The target is a phenylalanine-tRNA ligase class II N-terminal domain-containing protein from Gammaproteobacteria.

Target sequence: MASASHTEMIASVTDQAVAEVDAAQNEAQLDSVRVRYLGRKGLLTAKLKSIGDLPEAKRREFGAAVNAAKSVLTARIESQLLTLQRVSRASALASESVDVTLPGRRNDRGGVHPVTRTGATN

Starting binder: DDDDDDDIFARFIRILDDDDDTPAGTRRAAQKINQLLQEHGDDDTFFMIAQLIFDALAAEAKNPADRALFYSLAEDALDLRLRRQ

The predicted pose of the binder on its target:
């Protein structure tokens, strides 16, 4: 029925949002997901439109559920953002290493310590 | 007698439905929320809704200063709600 549907819809929207956050491949996609769910027109935010139809005690429970879902999603977005930033920086550094430092790969410091295996065989 | 005074939730929801996402538009939305809280800040759910709308404005914010402002307003609304509990 409609009231059970409110709680189930919050859970369903949150699960969908988490999946989209986890699937985001770059910061622009992640930002789009953030706005799509958490902005004023966001799918999670839109659940508030039903709150006025509920008795006061149910409004409190419903709002708390939306707040909890928002907190979960915000935390997942922040975690994914850090992951994407790490991947982006690592990719840029690896590309620069290949182009800039690889001439010294045979010697790390330009010949003072050539690729000497100073006992490091592990 | 305003027909919207008895349905304060509809006034909050109208702010949600506004699609003006410019910096000025989002700041006006925040001002409208604060005004509603001053006029009707006796129901716990209004502070909770305000918190959510401020967070939504922060999610849309295009610059760090506005984002920080809106997160701060959301925390203020949460604090006011908790103190009334």
């Amino acid at each position: 029925m409609a009231s059970a549907s409110h709680t189930e819809m919050i859970a369903s929207v949150t699960d969908q949002a988490v999946a989209e956050v986890d699937a985001a491949q770059n910061e622009a996609q992640l930002d789009s997901v953030r706005v799509r769910y958490l902005g004023r027109k966001g799918l999670l935010t839109a659940k508030l439109k039903s709150i006025g139809d509920l008795p006061e005690a149910k409004r409190r429970e419903f709002g708390a559920a939306v707040n909890a879902a928002k907190s979960v999603l915000t935390a997942r977005i922040e975690s994914q953002l850090l992951t994407l930033q790490r991947v982006s920086r690592a990719s840029a550094l690896a590309s620069e290493s290949v182009d800039v430092t690889l001439p010294g790969r045979r010697n790390d410091r330009g010949g003072v310590h050539p690729v000497t295996r100073t006992g490091a065989t592990n | 007698d305003d027909d919207d005074d008895d349905d304060i939730f509809a006034r909050f929801i109208r702010i949600l439905d506004d699609d003006d996402d410019t910096p000025a538009g989002t700041r006006r939305a925040a001002q409208k929320i604060n005004q509603l809280l001053q006029e009707h800040g006796d129901d716990d759910t209004f502070f909770m809704i305000a918190q959510l709308i401020f967070d939504a404005l922060a999610a849309e914010a295009k610059n760090p200063a506005d984002r920080a402002l809106f997160y701060s307003l959301a925390e203020d609304a949460l604090d006011l709600r908790l103190r009334r509990q």

All structures and outcomes here come from computational modelling of the interface, not from experiments.

## Mutant 1

Q: The binder's Glu60 rests against target Gly39 and Arg40, forming a salt bridge and a backbone hydrogen bond with the arginine. Its Arg84 has no steady contact. What do Glu60 to Asp and Arg84 to Ser do?

A: Predicted binding is about unchanged, so the starting binder remains the working design. The shorter Asp keeps the packing but loses both polar links, apparently at little cost.

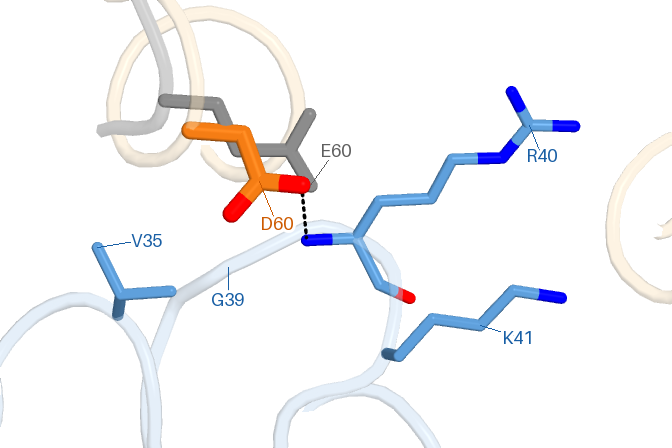
Glu60 to Asp near target Gly39 and Arg40, with the old side chain gray, the new one orange and target residues blue. Here and below, any dashes link polar atoms that lie close in one sampled model; only those that persist from model to model count as bonds in the text.

## Mutant 2

Q: What about Asp6 to Arg, at a position with no lasting contact, plus Ala59 to Thr, where alanine touches target Leu38 and makes a backbone hydrogen bond with Arg34?

A: This pair ranks better and becomes the working design. Arg6 forms a salt bridge with target Asp53 and hydrogen-bonds to the Gly52 backbone, while Thr59 adds packing on Arg34 and Gly39. Either could be responsible.

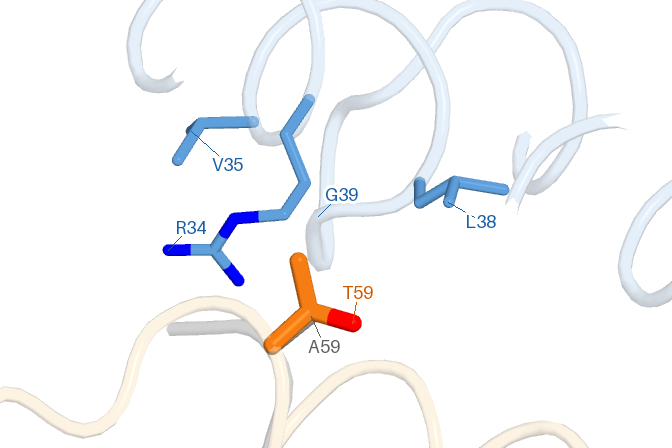
Ala59 to Thr beside target Arg34, Leu38 and Gly39, with the old binder overlaid on the new pose.

## Mutant 3

Q: Ile15 shares a backbone hydrogen bond with target Arg40, and Thr59 sits against target Arg34, Leu38 and Gly39. How do Ile15 to Trp and Thr59 to Tyr fare, alongside Lys62 to Arg and Leu82 to Tyr outside the interface?

A: The mutant is far less likely to bind, by the model. Trp15 keeps its bond, but Tyr59 loses Gly39 and the hydrogen bond to Arg34. The ring may be too bulky here, though the other mutations could contribute.

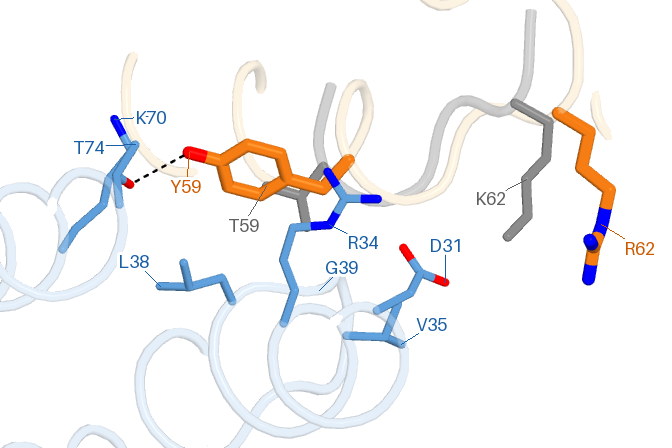
Thr59 to Tyr and Lys62 to Arg, with target residues including Arg34, Leu38 and Gly39.

## Mutant 4

Q: Leu52, on the binder's third helix, touches target Leu48, Val66 and Asn67. What follows from Leu52 to Phe, with Asn63 to Ser in a non-contacting loop?

A: Together they are predicted to diminish binding. Phe52 reaches more of the target, adding Leu38, Leu44, Thr45 and Lys70, yet the binder's first helix loses several contacts. The ring may shift how that helix sits.

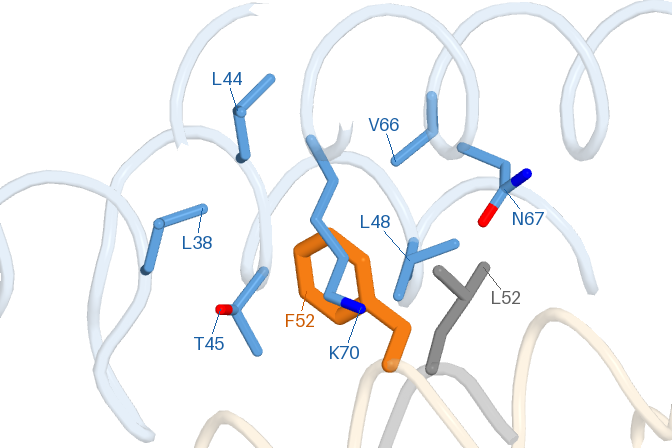
Leu52 to Phe among target Leu38, Leu44, Leu48, Val66 and Lys70.

## Mutant 5

Q: Ile13 lies against target Leu48 and Lys49, and Glu60 now touches target Val35, Gly39 and Arg40. What happens with Ile13 to Trp and Glu60 to Asp?

A: The ranking gets worse. Trp13 finds no new partners, Asp60 loses Val35, and two backbone hydrogen bonds to Arg40 disappear as others form. Asp60 was tolerated in mutant 1, so the cause is uncertain.

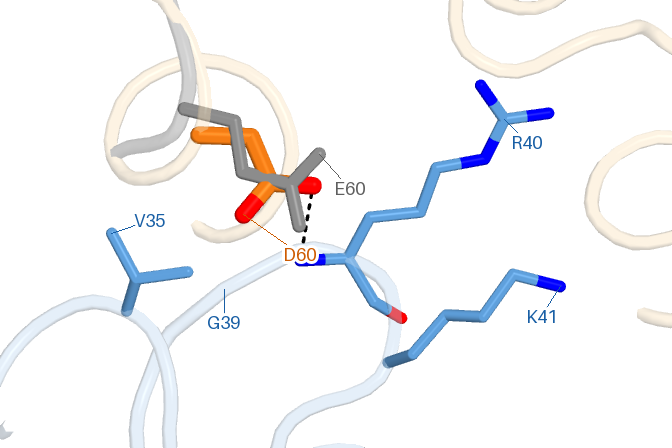
Glu60 to Asp beside target Val35, Gly39 and Arg40.

## Mutant 6

Q: Phe9 packs against target Ile51, Gly52 and Arg59, while Ile13 and Leu52 share target Leu48 and Thr59 lies by target Arg34. What if Phe9 to Val, Ile13 to Trp, Leu52 to Phe and Thr59 to Val come together?

A: The combination is predicted to boost binding, and all four mutations enter the working design. Val9 touches only Gly52, Trp13 adds target Thr45, Phe52 covers a largely hydrophobic patch including Leu44, Leu48 and Val66, and Val59 picks up Val35.

Trp13 and Phe52 each appeared earlier in a mutant that ranked worse. Perhaps shrinking position 9 makes room for them, though no mutant isolates that effect.

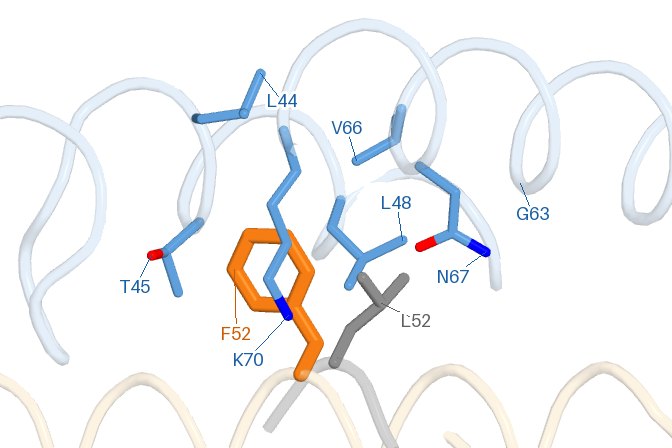
Leu52 to Phe against target Leu44, Thr45, Leu48, Val66 and Lys70.

## Mutant 7

Q: Asp19 forms a salt bridge with target Arg40, Leu57 leans on that arginine, Ile49 meets target Ile51, and Tyr71 is off the interface. How do Asp19 to Asn, Ile49 to Tyr, Leu57 to Ile and Tyr71 to Arg perform?

A: They rank worse. Asn19 trades the salt bridge for a backbone hydrogen bond, Tyr49 moves to Leu48, and Ile57 only grazes Arg40. Poorer packing at 49 or 57 is a plausible cause.

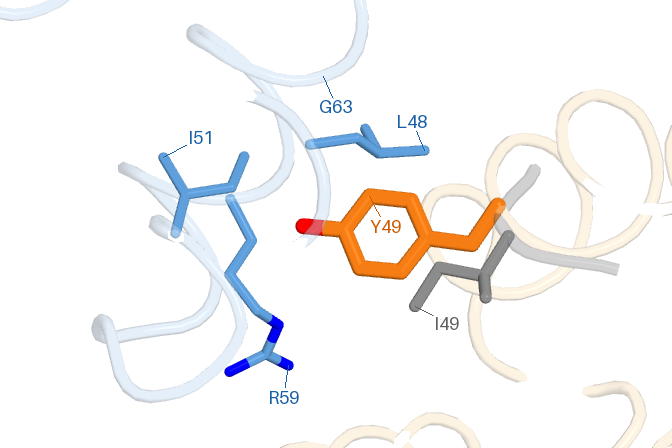
Ile49 to Tyr near target Leu48 and Ile51.

## Mutant 8

Q: Asp44 makes a salt bridge with target Arg60, while Leu82 has no steady partner. Do Asp44 to His and Leu82 to Tyr matter?

A: The prediction hardly moves, and neither is kept. His44 rests against Arg60 instead, suggesting that this charge pair is dispensable.

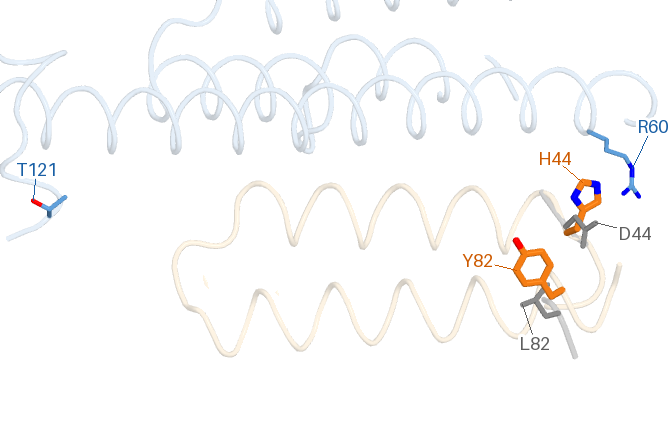
Asp44 to His and Leu82 to Tyr, with target Arg60 and Thr121.

## Mutant 9

Q: Trp13 spans target Thr45, Leu48 and Lys49, and Leu57 supports target Arg40. What comes of Trp13 to Phe with Leu57 to Val?

A: Binding becomes less likely, by the model. Phe13 no longer reaches Thr45, and Val57 scarcely meets Arg40. Both smaller side chains probably leave useful surface uncovered.

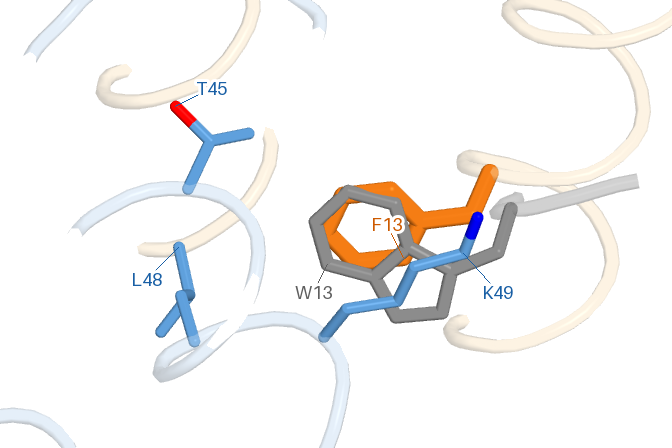
Trp13 to Phe beside target Thr45, Leu48 and Lys49.

## Mutant 10

Q: With Ile49 on target Ile51 and Leu57 on target Arg40, what is the effect of Ile49 to Ser and Leu57 to Tyr?

A: This mutant ranks below the working design. Tyr57 still touches Arg40, but Ser49 loses Ile51 and just brushes Leu48. A small polar residue is probably a poor match for these greasy neighbors.

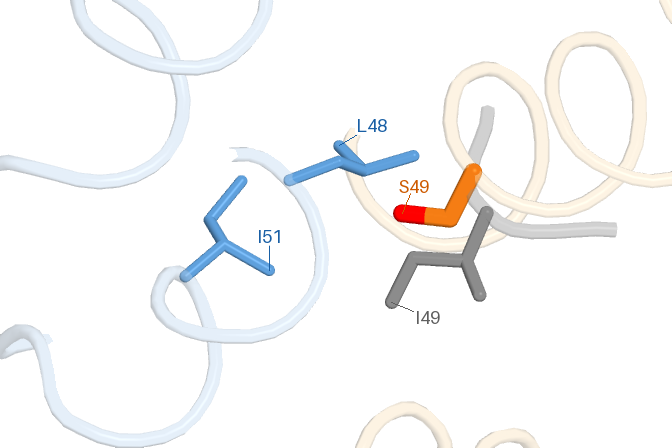
Ile49 to Ser near target Leu48 and Ile51.

## Mutant 11

Q: Arg6 by now only skims target Gly52 and Asp53, while Glu60 hydrogen-bonds to the target's Arg40 backbone. How about Arg6 to Phe and Glu60 to Tyr?

A: Predicted binding diminishes. Phe6 makes little contact, and Tyr60 shifts toward Lys41, giving up Val35, Gly39 and the hydrogen bond. A ring seems ill suited to replacing glutamate against this loop.

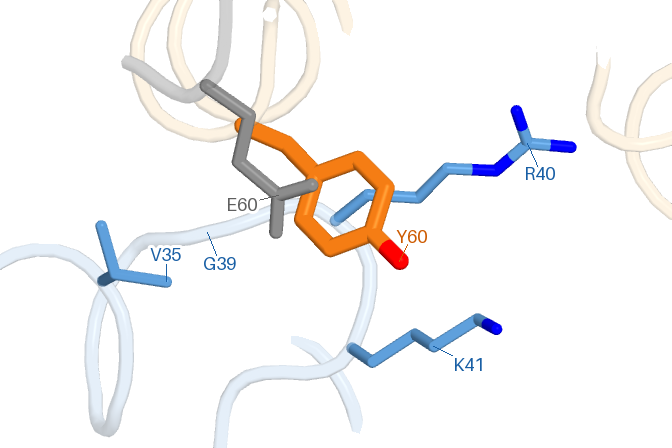
Glu60 to Tyr near target Val35, Gly39, Arg40 and Lys41.

## Mutant 12

Q: Leu16 and Leu57 both press on target Arg40, Asp21 pairs with its charge, and Glu75 is outside the interface. What do Leu16 to Ile, Asp21 to Glu, Leu57 to Ser and Glu75 to Leu bring?

A: The result is a worse ranking. Ile16 nearly loses Arg40 and Glu21 switches to Lys41, although Ser57 stays in contact. The arginine may be less snugly enclosed.

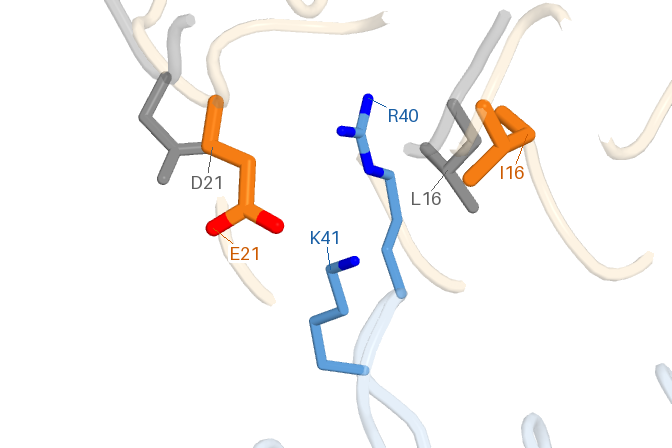
Asp21 to Glu and Leu16 to Ile beside target Arg40 and Lys41.

## Mutant 13

Q: Ala56 sits on target Gly39, and Tyr71 has no regular contact. Where do Ala56 to Gly and Tyr71 to Phe leave the binder?

A: It is less likely to bind, by the model. Gly56 hardly reaches Leu38 or Gly39. Losing the methyl group probably opens a gap, and glycine also tends to destabilize helices.

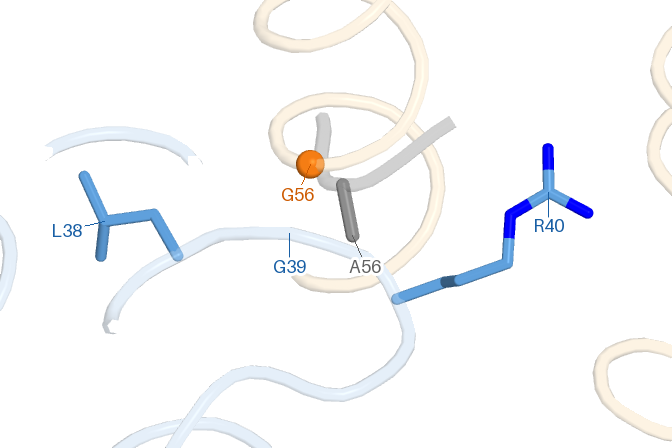
Ala56 to Gly facing target Leu38, Gly39 and Arg40.

## Mutant 14

Q: Val9 touches target Gly52, and Glu60 lies along target Val35, Gly39 and Arg40. What results from Val9 to Ser and Glu60 to Phe?

A: The pair ranks far worse. Ser9 has no steady contact, and Phe60 leaves Arg40 for Arg34 and Leu38, losing the hydrogen bond. Two separate parts of the interface may be loosened at once.

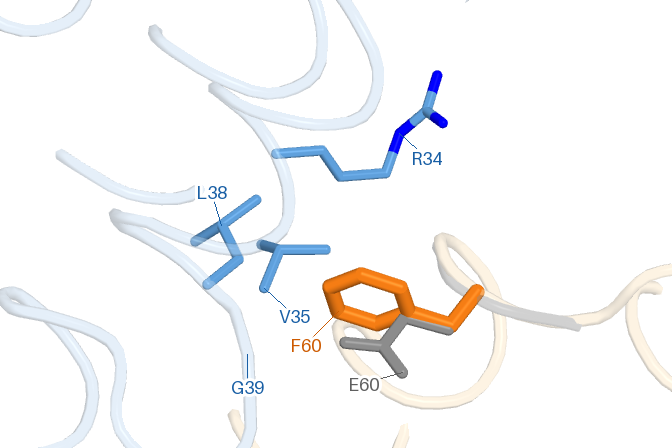
Glu60 to Phe near target Arg34, Val35, Leu38 and Gly39, with the old binder overlaid on the new pose.

## Mutant 15

Q: Asp2 lightly touches target Glu56, and Glu75 has no stable partner. What changes with Asp2 to Glu and Glu75 to Gln?

A: The ranking is essentially level, so the working design stands. Glu2 only brushes Pro55 and Glu56, as suits a peripheral position.

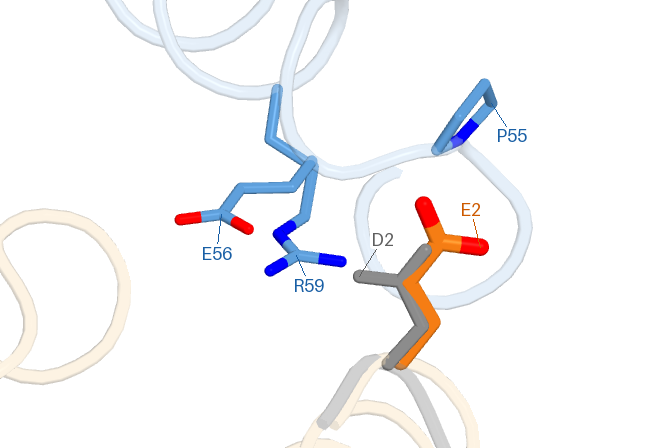
Asp2 to Glu near target Pro55, Glu56 and Arg59.

## Mutant 16

Q: Asp19, in a binder loop, forms a salt bridge with target Arg40, while Ala74 makes no steady contact. How do Asp19 to Glu and Ala74 to Arg compare?

A: The mutant is more likely to bind, by the model, and both mutations are carried forward. Glu19 swaps the salt bridge for a backbone hydrogen bond, and binder Asp20 gains one with Arg40 too. Arg74 lands near the like-charged target Lys70. Similar bonds appeared in mutant 7, so the contacts do not clearly explain the gain.

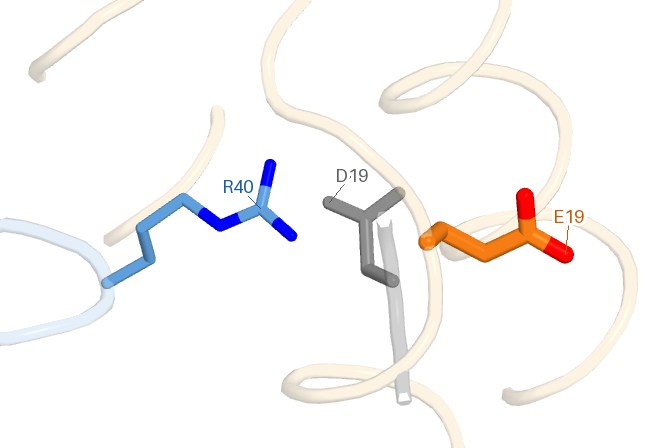
Asp19 to Glu beside target Arg40.

## Mutant 17

Q: Asp5 pairs with target Arg59, Leu57 and Glu60 both touch target Arg40, and Tyr71 is off the interface. What about Asp5 to Glu, Leu57 to Ala, Glu60 to Trp and Tyr71 to Ala?

A: These are predicted to diminish binding sharply. Glu5 keeps its salt bridge, but Ala57 loses contact and Trp60 gives up the backbone hydrogen bond. The large ring may also crowd its neighbors, since Ala56 and Val59 each lose a contact.

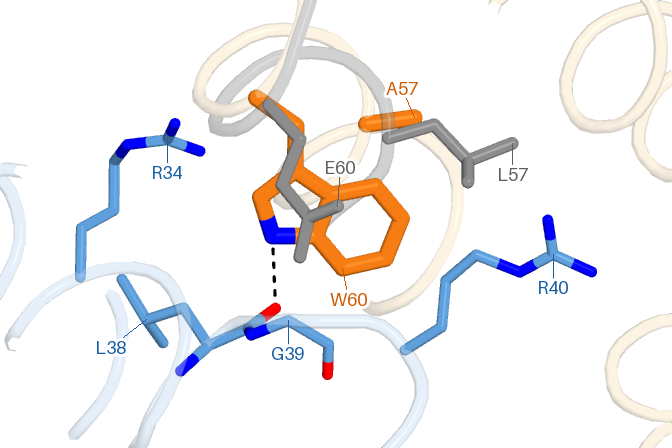
Glu60 to Trp and Leu57 to Ala near target Arg34, Leu38, Gly39 and Arg40, with the old binder overlaid on the new pose.

## What this target wants

Mutant 16 is the best design overall. It carries the mutations from mutants 2, 6 and 16, has a confidently predicted interface, and ranks far better than the start.

Final binder: DDDDDRDIVARFWRILDDEDDTPAGTRRAAQKINQLLQEHGDDDTFFMIAQFIFDALAVEAKNPADRALFYSLREDALDLRLRRQ

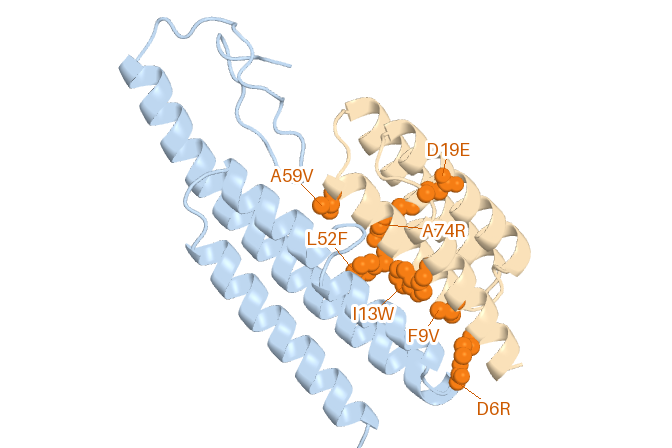
The final complex, with the target pale blue, the binder pale orange and side chains that differ from the start as orange spheres.

The predictions favor hydrophobic cover for the target's helices: binder Trp13 and Phe52 around target Leu48, Ile49 on target Ile51, and a compact Val59 against target Val35 and Leu38. The two aromatics are favored only as part of a set with Val9 and Val59.

At the target's Gly39 and Arg40 loop, the model prefers close packing from binder Leu16, Ala56 and Leu57, backbone hydrogen bonds involving the binder's acidic loop, and Glu60 bonded to the Arg40 backbone. Individual salt bridges appear less important.

The predictions argue against aromatics at binder positions 59 and 60, serine at 9 or 49, glycine at 56, and replacing Leu57. Every mutant with such a change ranked worse, although each also carried other mutations.